Reading a minibinder's interface with 5-formyltetrahydrofolate cyclo-ligase

The starting design is a 63-residue minibinder that rests two helices against 5-formyltetrahydrofolate cyclo-ligase from Bacteroidia. All structures and binding effects described here are computed, and none has been measured in a laboratory.

Target sequence: MRRAKGGEIVEQKRKLRAKVVEIKRSHSEGELQEFSEEVITTLELTVLFQQAKVILAYYSMADEVATHQLIKKHCLEKQFLLPTVNNGELVLKRYDSEESMSTSAYGIREPVGDAIPESEYGKIDLVIVPGVAFDRKLNRMGRGKGYYDRLLPKIAAPRLAVCFDFQLFDNIPADQGDIKMNMIVCQNEIIVE

Starting design: MDLEEIIEFFEEIAKKLVKLFKRKRKRKSFSKNEEKEFLLNILKANFRNVPESELEELIKLLF

The binder's first helix follows a target helix, placing F9, I13, L17 and L20 along the stretch from target E38 to V47. Binder R23, K24 and R27 face the acidic target residues E34, E37 and E38. The second helix and the loop after it reach target L45 to V47 and N188 to E193. Each trial alters the incumbent, the best design so far, and changes always refer to binder residues.

What does N41→M do in the second helix?

Prediction: It is expected to strengthen binding. Asparagine touches target I190 and hydrogen-bonds to its backbone. Methionine gives up that bond but lies along target N188, E189 and I190, while binder F38 loses contact with E189. Broader coverage by a long, nonpolar side chain seems to outweigh the lost bond. This variant becomes the incumbent.

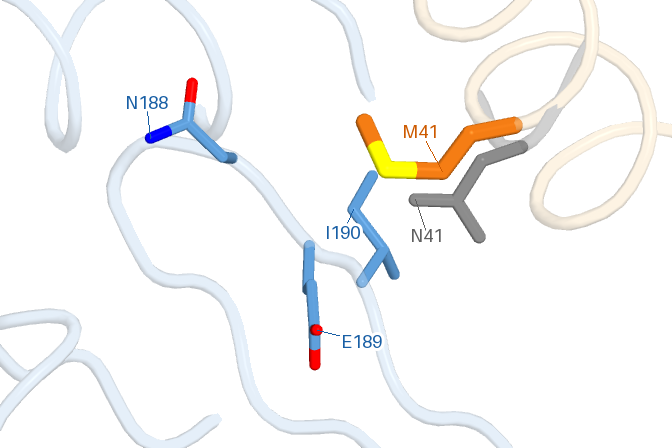
N41→M beside target N188, E189 and I190, with the old side chain gray, the new one orange and target residues blue. Dashes in these pictures mark polar contacts in a single prediction; some don't hold up in repeat predictions, and the text doesn't count them.

How does K24→R + R27→N fare in the first helix?

Prediction: The variant is expected to be a much weaker binder and is dropped. R24 keeps lysine's salt bridge to target E38 and its hydrogen bonds to N188 and the Q187 backbone. N27 exchanges arginine's E38 salt bridge and F35 contact for a hydrogen bond to target E34. Losing a positive charge here could be costly, but the pair does not isolate it.

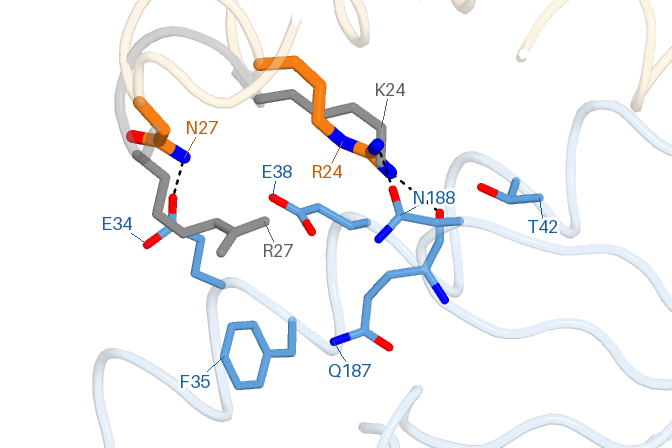
K24→R + R27→N with target E34, F35, E38, T42, Q187 and N188.

What happens with F9→H, early in the first helix?

Prediction: It is expected to weaken binding, so F9 stays. Phenylalanine rests against target V47, whereas the smaller, more polar histidine finds no lasting contact. Binder M1 reaches V47 instead, and binder F38 loses target T42. The lost nonpolar contact may contribute in this design.

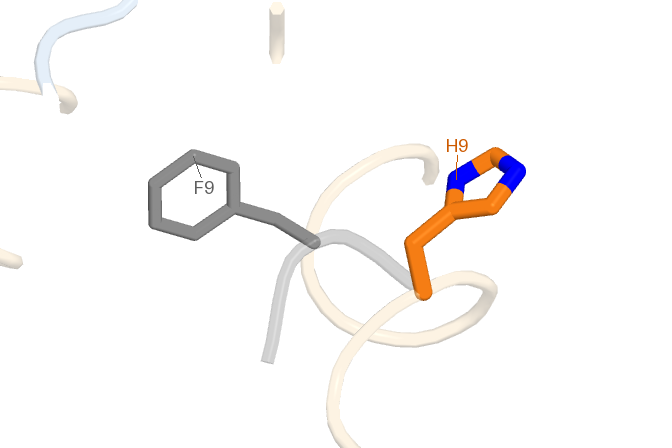
F9→H, with the old binder laid onto the new pose and no target residue near enough to draw.

What about L17→K in the first helix together with R48→I in the loop after the second?

Prediction: The pair is predicted to diminish binding sharply and is discarded. L17 only grazes target L45, and lysine has no stable contact. Isoleucine loses R48's contact with target V192 and its hydrogen bond to the E193 backbone. Binder I13, L20 and R27 also lose contacts. A charge among nonpolar neighbours might unsettle the first helix, though either change could be responsible.

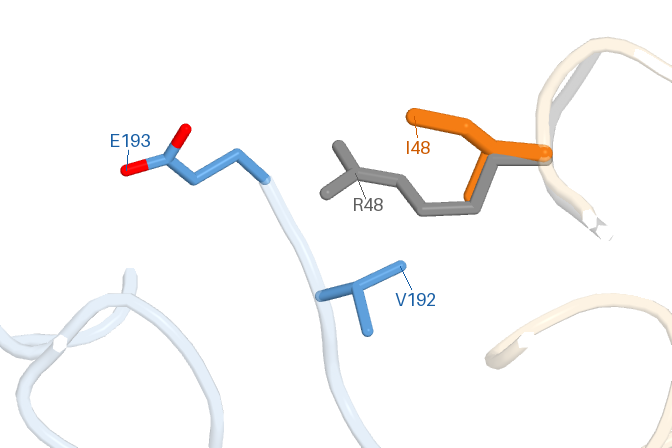
R48→I with target V192 and E193.

What does K24→R do by itself?

Prediction: It makes a far poorer predicted binder, and K24 stays. Arginine retains the same interactions with target E38, Q187 and N188, so the contacts do not explain the loss. Its broader tip may fit this junction less well than lysine's compact amino group. This change alone could account for the earlier paired result, leaving the cost of R27→N unknown.

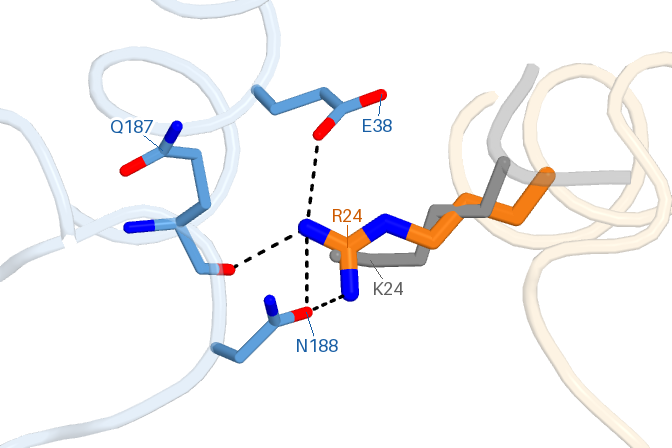
K24→R with target E38, Q187 and N188.

How does R23→M + K24→E turn out, at adjacent positions in the first helix?

Prediction: Binding is expected to weaken greatly, and the incumbent stands. The variant cannot be placed reliably on the target, so its contacts are unknown. In the incumbent, R23 touches target E37 and K24 pairs with E38. Removing both positive charges and adding a negative one plausibly causes repulsion from this acidic patch.

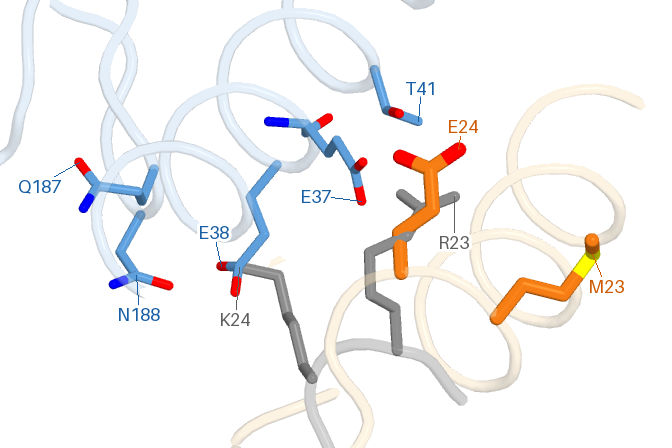
R23→M + K24→E laid onto the earlier design's pose, with target E37, E38, T41, Q187 and N188.

What comes of K16→W + I42→M, one change in each helix?

Prediction: This is expected to be a much weaker binder and is set aside. Both new side chains keep contact with target L45, while tryptophan adds target E44 and methionine adds target I190. These gains do not explain the outcome, and the two effects cannot be separated. Touching more of the target does not guarantee a better fit.

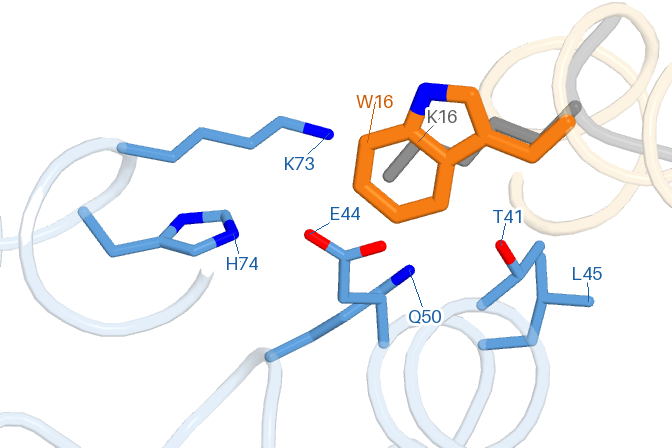
K16→W with target T41, E44, L45, Q50, K73 and H74.

What is the effect of F38→M + A45→V in the second helix?

Prediction: The pair is predicted to weaken binding substantially and is not kept. M38 touches target T42 and N188, as phenylalanine does. V45 extends alanine's contact with target I190 to M183 and V192, while binder M41 loses N188. Valine may crowd a close approach, or flexible methionine may support the interface less well than a rigid ring.

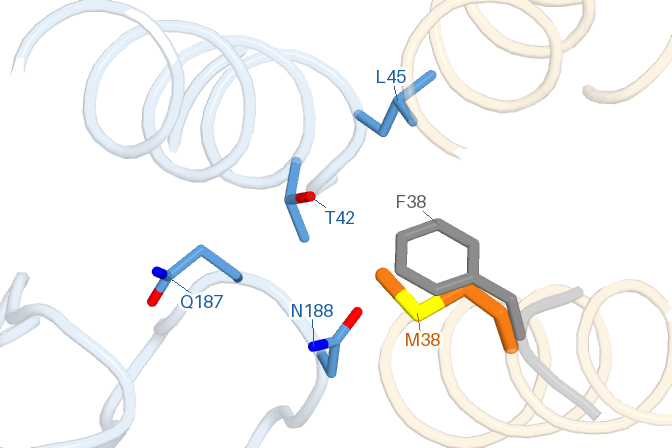
F38→M with target T42, L45, Q187 and N188.

And I42→L + N46→P, further along that helix?

Prediction: The variant is a far poorer predicted binder and is dropped. It has no dependable modelled position on the target. In the incumbent, I42 touches target L45, and N46 hydrogen-bonds to the backbone of target L45 and V47. Proline cannot donate such bonds and tends to disrupt helices, making it the likelier cause, although it is not tested alone.

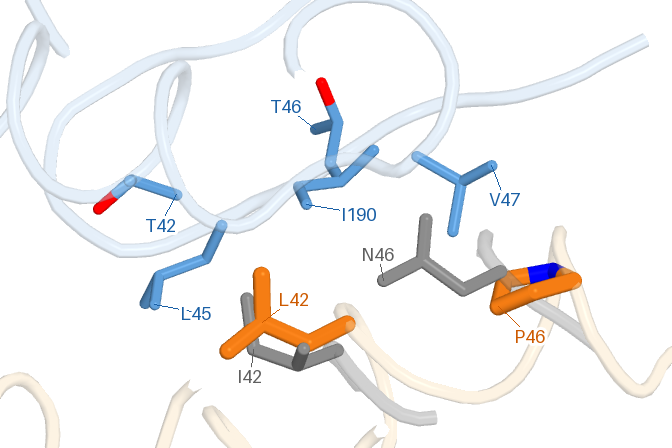
I42→L + N46→P laid onto the earlier design's pose, with target T42, L45, T46, V47 and I190.

What does E8→K + A14→E do in the first helix?

Prediction: It is expected to boost binding, and both changes join M41 in the incumbent. Neither position keeps contact with the target, before or after, so the interface offers no explanation. Rearranged charges might stabilize the binder's own fold, but that is an inference, and neither change can be credited separately.

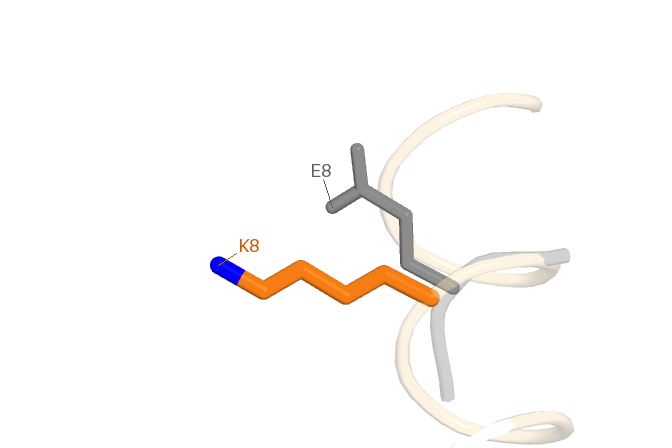
E8→K, with no target residue near enough to draw.

How does F9→H fare in this updated design?

Prediction: Binding is expected to stay about the same, and F9 is retained. Histidine exchanges phenylalanine's contact with target V47 for glancing contacts with L45, V47 and Q50. Binder K16 gains target T41 and a salt bridge to E44, and binder L17 gains L45, while binder R48 loses V192. These shifts may compensate, suggesting that the cost of histidine depends on the surrounding design.

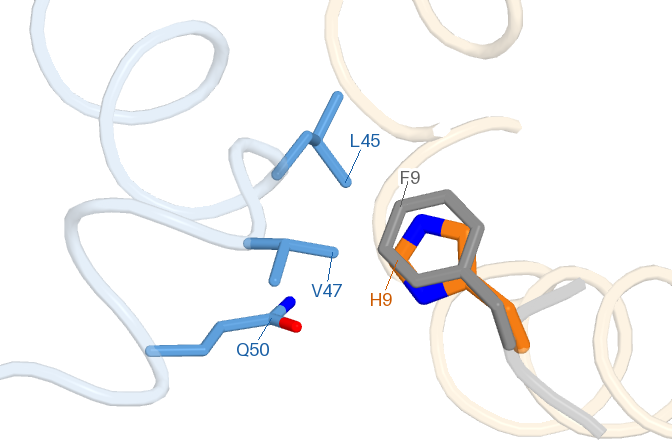
F9→H with target L45, V47 and Q50.

What happens with R23→S, late in the first helix?

Prediction: Expected binding is essentially unchanged, so the incumbent keeps R23. Arginine forms salt bridges with target E34 and E37 and touches E38, whereas serine only hydrogen-bonds to E38. Exposed salt bridges compete with water and may add little overall. This also points toward K24→E as the more damaging partner of R23→M, though methionine is never tested alone.

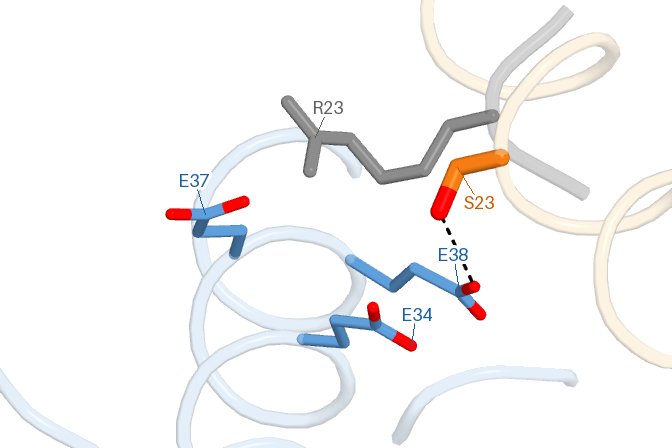
R23→S with target E34, E37 and E38.

What about E12→N in the first helix with I42→M in the second?

Prediction: The pair is expected to diminish binding and is discarded. Asparagine loses E12's faint contact with target Q50, and binder K16 loses target E44. Methionine again adds target I190 to its L45 contact. Both variants containing M42 fare worse, which casts suspicion on it, but each carries another change.

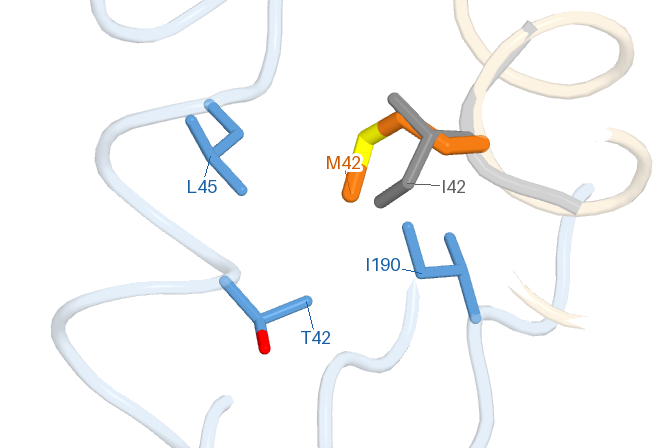
I42→M with target T42, L45 and I190.

How does R23→Y + R48→V turn out, at opposite ends of the interface?

Prediction: It gives a poorer predicted binder and is not kept. Tyrosine stays against target E37 and E38, replacing the salt bridges with a hydrogen bond to E37. Valine loses R48's contacts with target V192 and E193. Since serine is tolerated at 23, the loss at 48 is a plausible cause, though tyrosine's bulk could also matter.

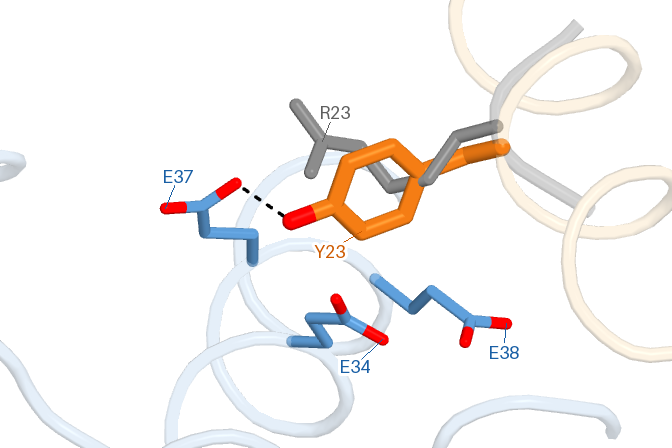
R23→Y with target E34, E37 and E38.

What comes of F10→Y in the first helix with I42→L in the second?

Prediction: The variant is expected to be a stronger binder and becomes the incumbent. Neither residue at 10 holds a target contact, and L42 meets target L45 as isoleucine does. Binder K16 gains target T41 and now forms a salt bridge with E44, while binder R48 loses V192. Leucine suits helices and may improve the fit, but the credit belongs to the pair. Its presence here reinforces the suspicion about N46→P.

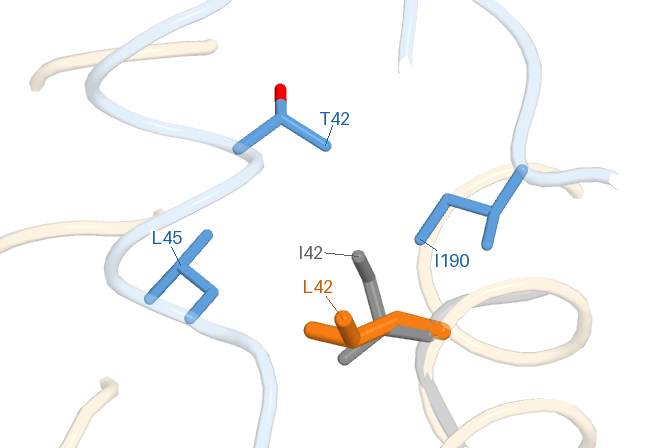
I42→L with target T42, L45 and I190.

What does F21→L in the first helix do alongside R48→P in the loop?

Prediction: The pair is expected to weaken binding, and the incumbent stands. Neither residue at 21 maintains a target contact, and proline loses R48's light touch on target V192 and E193. The second helix's contacts shift: binder F38 gains target N188 and L42 gains I190, while M41 loses N188 and A45 loses I190. Altered internal packing or a stiffer loop could be responsible.

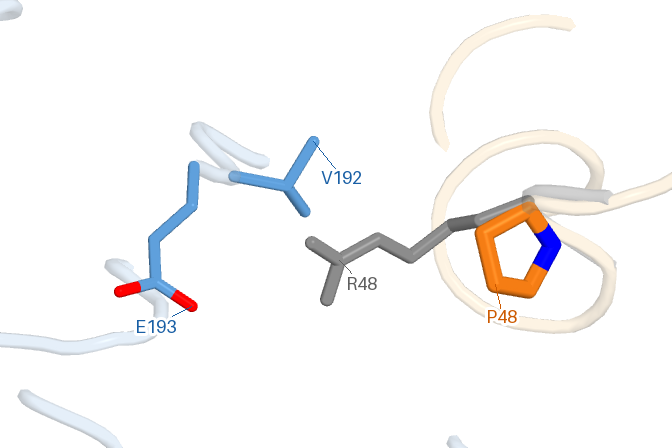
R48→P with target V192 and E193.

What is the effect of I13→Y + K24→N in the first helix?

Prediction: The pair is predicted to diminish binding greatly and is dropped. Tyrosine leaves isoleucine's partner, target L45, and hydrogen-bonds to Q50. Short, neutral N24 only brushes target E38 and N188, losing lysine's salt bridge and hydrogen bonds. Binder K16 also loses target T41 and E44. The result fits a need for lysine at 24, though Y13 may contribute.

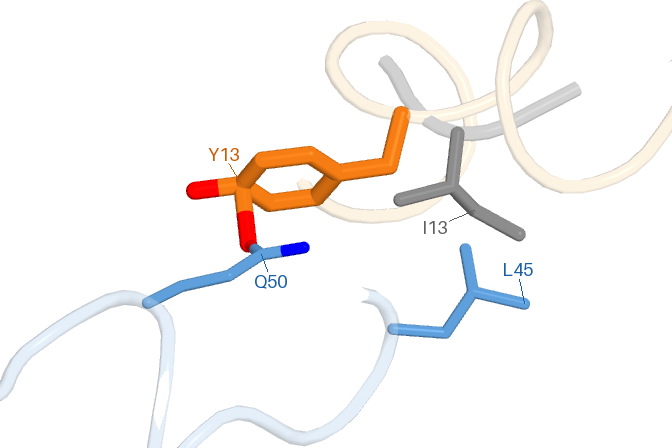
I13→Y with target L45 and Q50.

The best design overall carries E8→K + F10→Y + A14→E + N41→M + I42→L. It is a far better predicted binder than the start, and its interface is modelled with confidence.

Final design: MDLEEIIKFYEEIEKKLVKLFKRKRKRKSFSKNEEKEFLLMLLKANFRNVPESELEELIKLLF

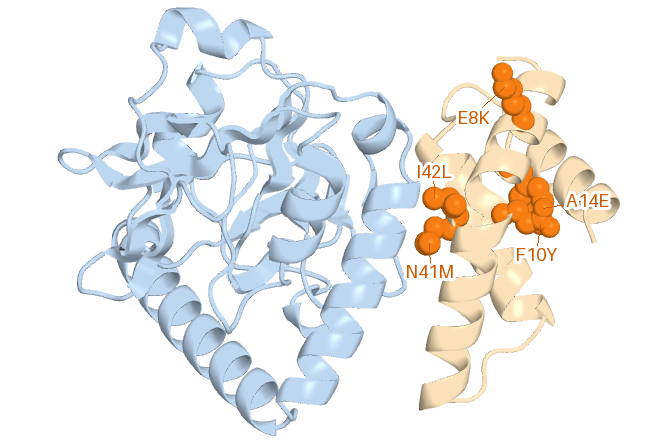
The final complex, with the target pale blue, the binder pale orange and side chains that differ from the start as orange spheres.

For this target, the predictions favor lysine at binder position 24, linking target E38, Q187 and N188. Every variant replacing it fares much worse, even with arginine alone. Nearby, binder R27 supplies another positive charge to E38, while position 23 tolerates serine.

The predictions also favor nonpolar side chains across the middle: binder M41 along target N188 to I190, I13 and L42 against target L45, L20 against target T41, F38 against target T42, and small A45 against I190. Binder N46 bonds to the target backbone, and K16 pairs with target E44. Of these, only M41 is supported by an isolated change. At the edge, binder F9 does as well as or better than histidine.

The results discourage negative charge facing the acidic patch, proline in the second helix and extra bulk added merely to gain contacts. Replacing binder R48 also looks risky, though it is only tried in pairs. Positions away from the target deserve attention too, since binder K8 and E14 together improve predicted binding without any lasting contact of their own.